# Fitting a nanobody to an acidic helix and an open strand

An aspartate on a protein surface is comfortable in water, and a binder that covers it usually has to offer a polar partner in return. This site, on an antibiotic biosynthesis monooxygenase from Bacteroidota, scattered aspartates among hydrophobic residues along a helix and a neighboring strand. A nanobody had to suit both chemistries at once.

Target sequence: MKKLTIVAKLKAQKGKESETRKALEALIPITLKEEGCLEYRLHVNTDNEGEFMFYENWTSHDLWQKHMNNTHLQDFVAKMDQFVDGDIDLSTWFEG

Starting nanobody: QVQLVESGGGLVQAGGSLRLSCAASGRTSSIWQTGWFRQAPGKERDIVAAISIENGRSYYADSVKGRFTISRDNAKNTVYLQMNSLKPEDTAVYYCNAVYIDKDTGRLKRSWGQGTQVTVSS

Predicted starting complex, target first:
């Protein structure tokens, strides 16, 4: 199986930047314990503190899909329209 | 690419019950989570409940736990919100949403219904 890289980008609603950051940070310790999680790191855009990016590496696509259905991520998704603005940009990559 | 239509709203006395329905159409196989939000006049849109399509797990806001139940009929692509023990504070427009991944763009997207009014009189 090929290692899978995920780039996930999102924006906070105006005035919700701190709330969004806290919600994203709460995912990190839990996700790092999940089977197949090799790397799970939150980044903040250098020009806009309300724009965030997760850089993720997983041992397989299947294990990343299990992550997408885990309780903690599903709960984040249920609540995210209270503080996230617009769509989340998800892209998947193999090392070239 | 996913359309949602809510129904079941109305006027009810405090202590009463209503059942909301959210019928999904279009590319419904890509739906990953369906939920209900509500918005009272002058307030922000708040999460009420959500259900994961893959495993049926439910999320509830604290203000509705024990009174509201979200459920899904997979054959009908319909999600329900059973609202019991209604309070005047539950008065709002209730919106259904669906979360899905758009395969063409790679984006995690939402679709929203037009909303259904729930009014709880004291």
């Amino acid at each position: 199986m090929k290692k899978l890289t995920i780039v996930a980008k999102l924006k906070a609603q105006k005035g919700k930047e701190s709330e969004t950051r806290k919600a994203l940070e709460a995912l990190i310790p839990i996700t790092l314990k999940e089977e197949g999680c090799l790397e799970y790191r939150l980044h903040v855009n250098t020009d806009n503190e309300g724009e965030f990016m997760f850089y993720e590496n997983w041992t397989s696509h299947d294990l990343w899909q299990k992550h997408m259905n885990n309780t903690h991520l599903q709960d984040f998704v249920a609540k995210m329209d209270q503080f996230v603005d617009g769509d989340i940009d998800l892209s998947t990559w193999f090392e070239g | 690419q996913v359309q949602l239509v809510e129904s079941g709203g109305g006027l009810v006395q405090a202590g009463g019950s209503l059942r909301l329905s959210c019928a999904a159409s279009g590319r419904t196989s890509s739906i990953w989570q369906t939920g209900w939000f509500r918005q009272a006049p002058g307030k922000e849109r708040d999460i009420v409940a959500a259900i994961s399509i893959e495993n049926g797990r439910s999320y509830y806001a604290d203000s509705v736990k024990g009174r509201f139940t979200i459920s899904r009929d997979n054959a009908k692509n319909t999600v329900y919100l059973q609202m019991n023990s209604l309070k005047p504070e539950d008065t709002a427009v209730y919106y259904c949403n669906a979360v899905y991944i758009d395969k063409d763009t790679g984006r995690l997207k939402r679709s929203w219904g037009q909303g259904t009014q729930v009014t709880v009189s004291s």

All structures and outcomes here were computational predictions, untested by experiment. Numbering is sequential along each chain and follows no antibody scheme. Each mutant was compared with the parent sequence, meaning the best nanobody so far.

## Spanning the helix and strand

The binding loops CDR1 and CDR2 began against the target's helix, while CDR3 paired with its strand. When Ser52 to Gln and Arg57 to Leu in CDR2 were introduced with Leu108 to His and Arg110 to His in CDR3, predicted binding declined sharply. The arginines' salt bridges to target Asp75 and Asp81 disappeared. The nanobody docked differently, with position 108 pairing its backbone with target Leu90 instead of Ile88.

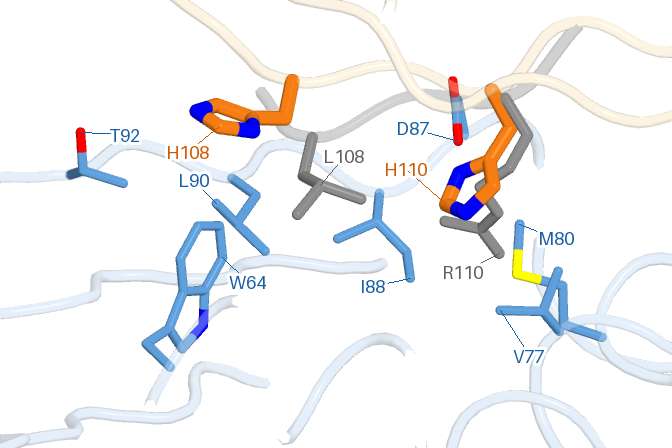
Arg110 to His and Leu108 to His near target Trp64, Met80, Asp87 and Leu90, with the old binder laid onto the new pose (old side chains gray, new orange, target blue). Here and below, any dashes link polar atoms that lie close in one sampled model; the text counts only contacts that most of the models share.

The mutant combining Gln33 to Leu in CDR1 with Gly106 to His, Arg107 to Ser and Leu108 to His was predicted to engage the target far less strongly. Gln33 had hydrogen-bonded to the helix, and Arg107 had paired with target Asp87 and Asp89. No reliable pose emerged, leaving the cause uncertain.

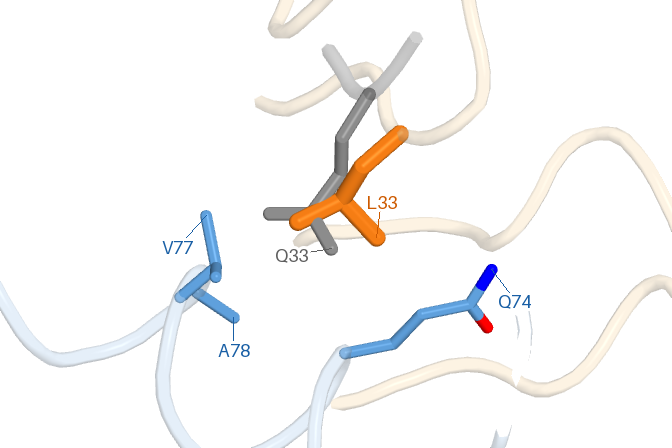
Gln33 to Leu with target Gln74, Val77 and Ala78.

With Asn55 to Leu, Arg57 to Tyr, Tyr59 to Lys and Leu108 to Tyr, the modelled grip loosened greatly. Lys59 took over the salt bridge to target Asp75, but lacked the tyrosine's packing on Ala78 and Lys79. Tyr108 lost the backbone bond to target Ile88, and framework Ile47 left target Gln82. A replacement charge pair was apparently not enough.

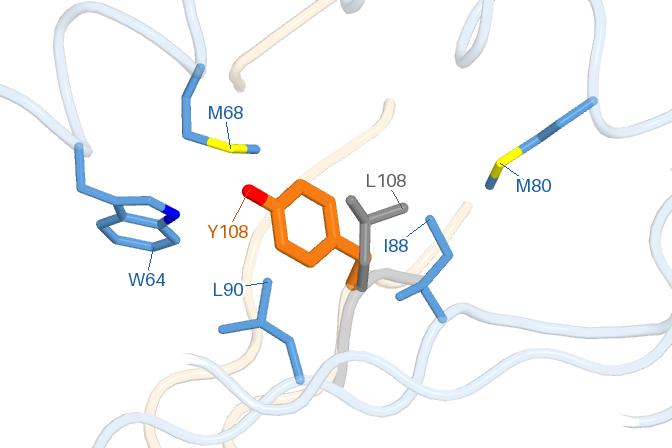
Leu108 to Tyr with target Met68, Ile88 and Leu90.

## Around the target's aspartates

Arg57 to His, alone, made predicted binding stronger and entered the parent sequence. Histidine still packed on target Thr71, but met Asp75 with a hydrogen bond in place of a salt bridge. In CDR1, Trp32 gained contact with target Leu73 and Gln33 with Val77. Perhaps the shorter polar side chain let the loops settle closer.

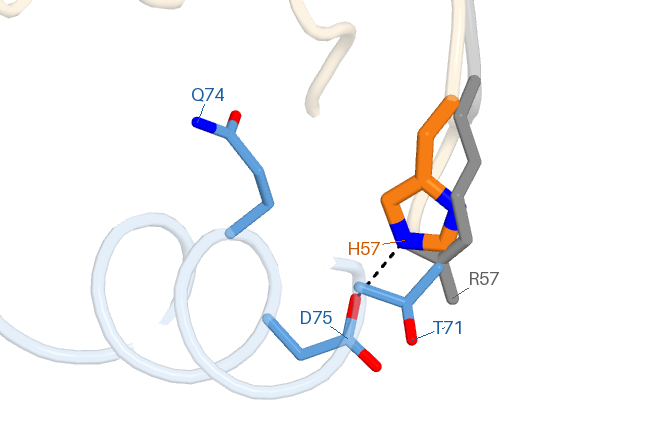
Arg57 to His with target Thr71, Gln74 and Asp75.

For the CDR3 set Ile101 to Phe, Gly106 to Ser, Arg107 to Lys and Arg110 to Thr, computed binding was higher, and all were carried forward. Phe101 reached target Leu90, which isoleucine had not steadily touched. Ser106 preserved the backbone bond to that leucine, and Lys107 paired with target Asp89. Thr110 gave up the salt bridge to target Asp81, which accepted a hydrogen bond from binder Asn97. New hydrophobic packing may have helped, though no mutation was isolated.

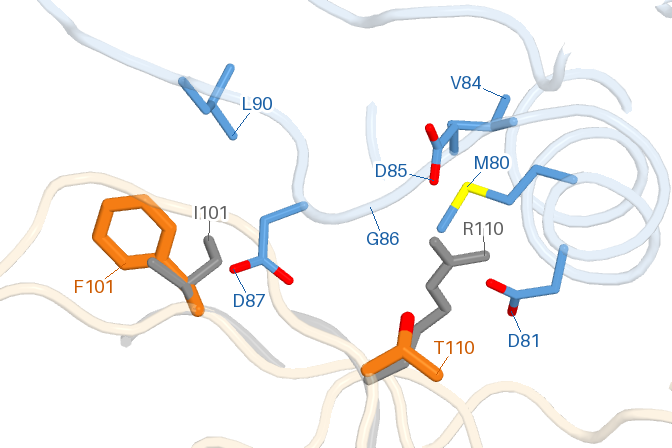
Arg110 to Thr and Ile101 to Phe with target Met80, Asp81, Asp87 and Leu90.

Tyr59 to Pro yielded a binder predicted to grip less firmly than the parent sequence. The tyrosine had lain across target Asp75, Ala78 and Lys79, whereas proline only grazed the helix. Framework residues Phe37 and Ile47 lost contacts too, suggesting that the ring helped seat the surrounding surface.

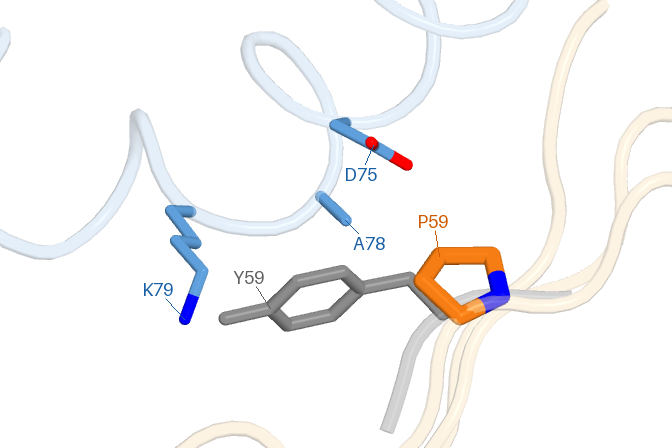
Tyr59 to Pro with target Asp75, Ala78 and Lys79.

## The middle of the helix

When Ala50 to Ile, Ser52 to Ala and Glu54 to Pro in CDR2 were combined with Leu108 to Ile, predicted binding fell steeply. Each position kept its packing partner, although Ala52 could not repeat the serine's hydrogen bond to target Gln74. Framework contacts rearranged, and Gln33 lost its bond to the backbone of target Ala78. Crowding by Ile50 against that alanine was one possible cause.

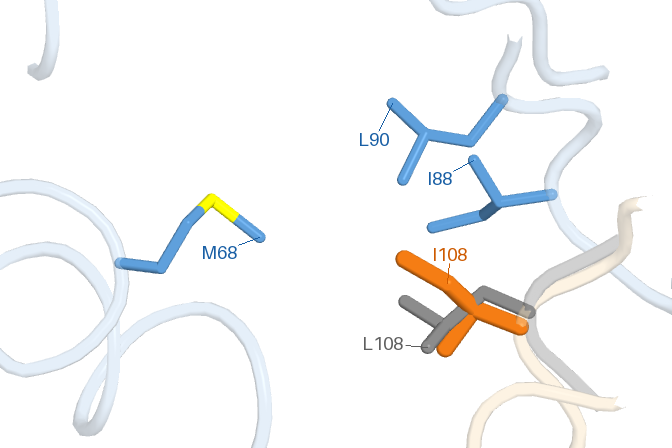
Leu108 to Ile with target Met68, Ile88 and Leu90.

The mutant carrying Tyr59 to Asn, Asn97 to His, Val99 to Glu and Ser106 to Ile engaged the target much less strongly in the model. The pose changed, moving position 59 to target Asn69 and Asn70. In CDR3, Val99 had packed on target Val77 and Met80, a greasy patch that probably suited glutamate poorly.

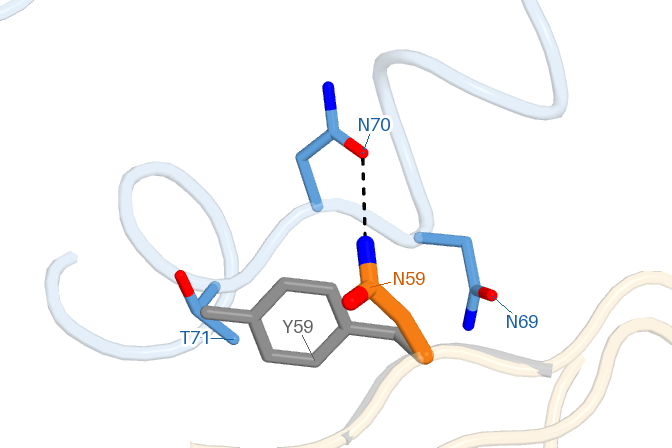
Tyr59 to Asn near target Asn69, Asn70 and Thr71, with the old binder laid onto the new pose.

With His57 to Ile, the predicted grip loosened dramatically. Isoleucine could not hydrogen-bond to target Asp75 and found no lasting contact, while Trp32 and Gln33 came off target Val77. The position seemed to need a compact polar group to hold this region in place.

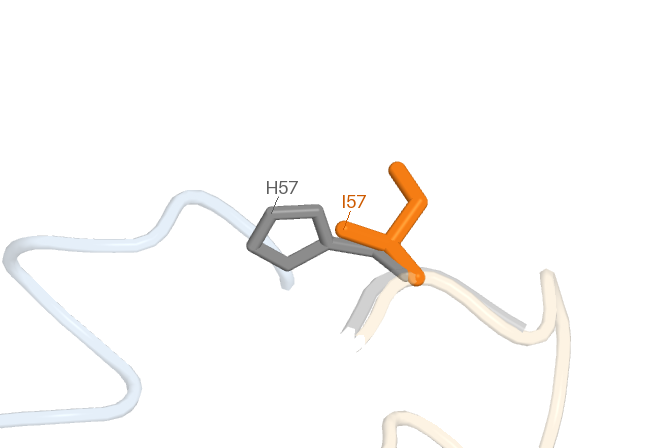
His57 to Ile, with the old binder laid onto the new pose and no target residue near enough to draw.

Asn97 to Ser made little difference to predicted binding, and the parent sequence stayed. The shorter serine lost the hydrogen bond to target Asp81, suggesting that this bond contributed little.

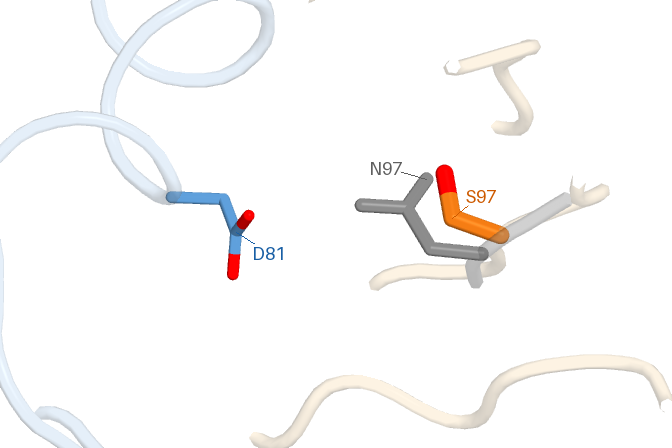
Asn97 to Ser with target Asp81.

## The rim near target Asn69

For Ser52 to Arg, Glu54 to Pro, Tyr59 to Asn and Ser106 to Pro together, computed binding was far lower. The model found no trustworthy pose to explain why. Ser52 had fitted against target Gln74 and Tyr59 had covered the helix, while proline at 106 removed a backbone NH beside the target's strand.

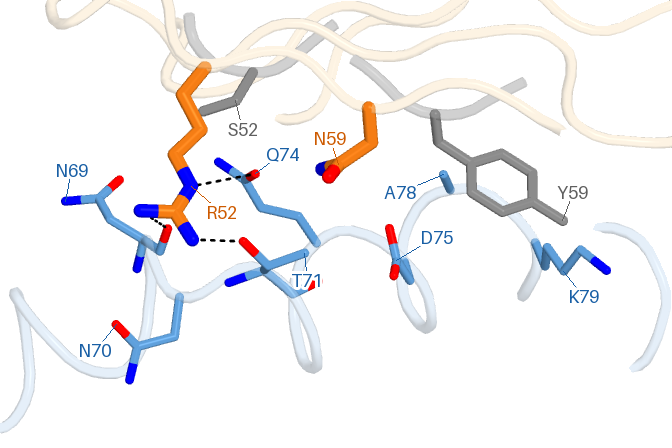
Ser52 to Arg and Tyr59 to Asn with target Asn69, Gln74, Asp75 and Ala78.

Glu54 to Arg, Tyr59 to Phe, Ser106 to Ile and Leu108 to Phe yielded a binder expected to hold less firmly. Phe59 kept the tyrosine's packing, and Phe108 reached target Met68 and Leu90. However, Arg54 only brushed target Asn69, Ile106 lost the backbone bond to Leu90, and CDR1 shed contacts with the helix.

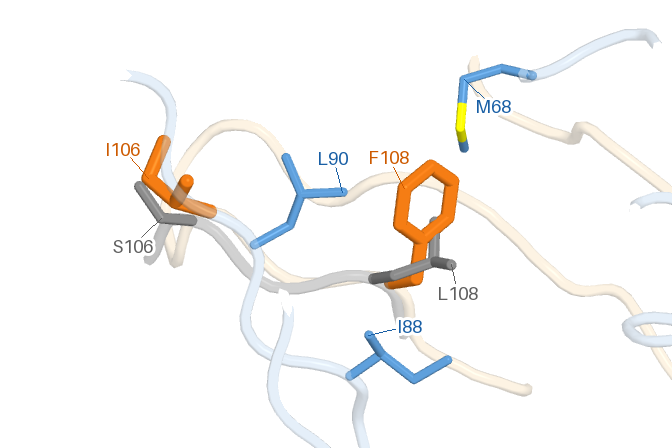
Leu108 to Phe and Ser106 to Ile with target Met68, Ile88 and Leu90.

When Trp32 to Val, Ser52 to Ala, Glu54 to Val and Tyr100 to Trp were introduced, predicted binding improved, and this mutant became the parent sequence. Val32 abandoned the tryptophan's contacts with target Met68, Asn69, Gln74 and Val77. Ala52 and Val54 still packed on target Gln74 and Asn69, respectively, and position 100 in CDR3 again made no steady contact. Binder Asn55 and Thr110 gained hydrogen bonds to target Gln74 and Asp81, but the contacts did not clearly explain the gain.

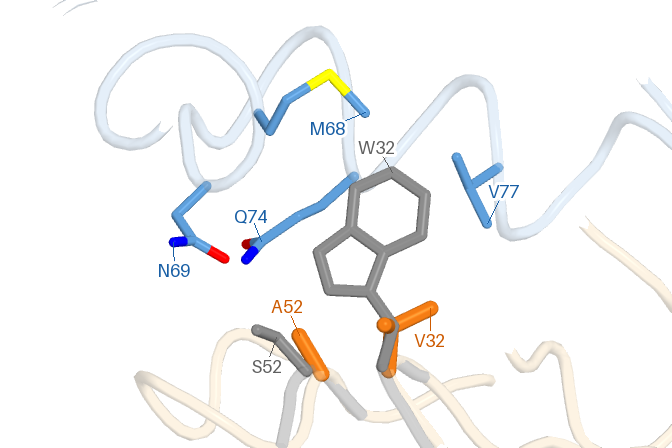
Trp32 to Val and Ser52 to Ala with target Met68, Asn69, Gln74 and Val77.

The Val54 to Gly mutant was predicted to engage the target about as strongly as the parent sequence, which was retained. Glycine gave up most of the contact with target Asn69, so that packing probably mattered little.

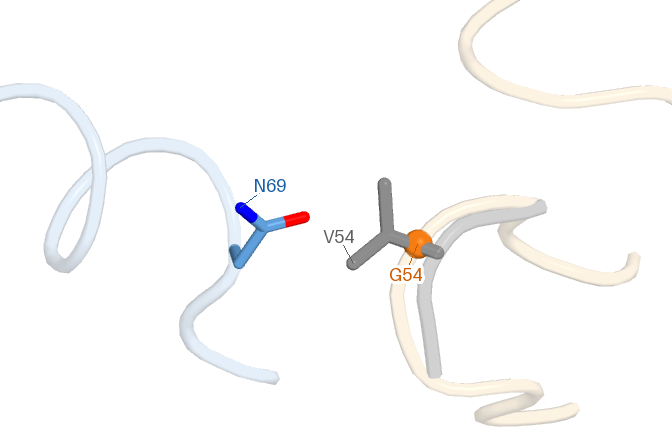
Val54 to Gly with target Asn69.

## CDR3 along the strand

With Phe101 to Val, Ser106 to Asp, Leu108 to Asn and Thr110 to Asp, the modelled grip slackened severely, and no convincing pose remained. Phe101 and Leu108 had covered target Leu90 and Ile88, and Thr110 had bonded to Asp81. Trading hydrophobic cover for negative charge beside an acidic surface was a plausible cause.

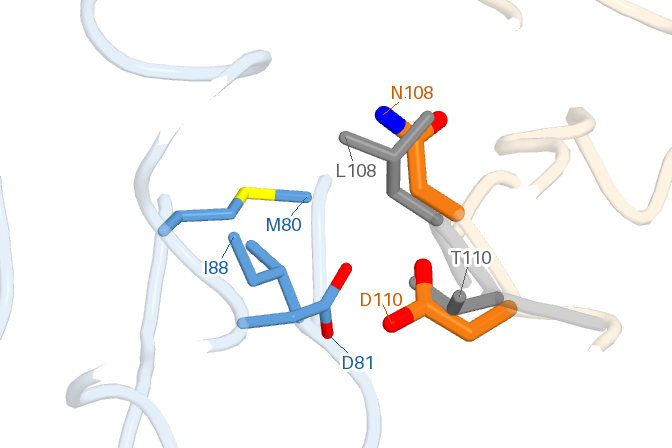
Leu108 to Asn and Thr110 to Asp near target Met80, Asp81 and Ile88, with the mutant laid onto the earlier design's pose.

Gln33 to Asp, Asn97 to Arg, Leu108 to Trp and Lys109 to Tyr made predicted binding weaker. Arg97 formed a salt bridge to target Asp81, Trp108 reached Met68, Val77 and Leu90, and Tyr109 packed on Asp87 as lysine had. Yet Asp33 lost the bond to the backbone of target Gln74, and Phe101 left Leu90, possibly displaced by the tryptophan.

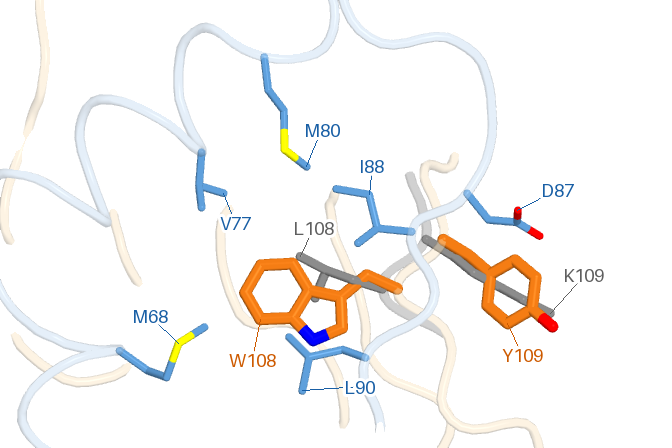
Leu108 to Trp and Lys109 to Tyr with target Met68, Val77, Asp87 and Leu90.

## What this target wants

The best design carried Trp32 to Val, Ser52 to Ala, Glu54 to Val, Arg57 to His, Tyr100 to Trp, Ile101 to Phe, Gly106 to Ser, Arg107 to Lys and Arg110 to Thr. It was predicted to bind far better than the start, with a confidently modelled interface.

Final nanobody: QVQLVESGGGLVQAGGSLRLSCAASGRTSSIVQTGWFRQAPGKERDIVAAIAIVNGHSYYADSVKGRFTISRDNAKNTVYLQMNSLKPEDTAVYYCNAVWFDKDTSKLKTSWGQGTQVTVSS

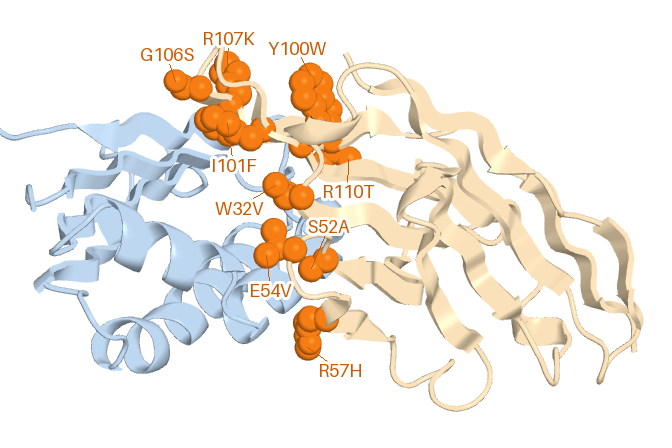
The final complex, with the target pale blue, the binder pale orange and side chains that differ from the start as orange spheres.

On the helix, the predictions favored histidine at binder position 57 for target Asp75, and a broad ring at 59 across Ala78 and Lys79. Less direct evidence supported a hydrogen-bond donor at 33, small residues at 50 and 52, and hydrophobic Val99. Framework Phe37, Ile47 and Trp112 covered the helix end around target Asp81 and Gln82, while positions 54 and 97 tolerated smaller side chains.

Along the strand, the favored designs kept backbone pairing through binder positions 106 and 108, with Phe101 on target Leu90, Leu108 on Ile88 and a positive charge at 107 near Asp89. The predictions argued against isoleucine at 57 and proline at 59 and, from combined mutations only, against aromatic bulk at 108 or added acids in CDR3. Salt bridges alone were a poor guide: the best design met target Asp75 and Asp81 with hydrogen bonds from histidine and threonine.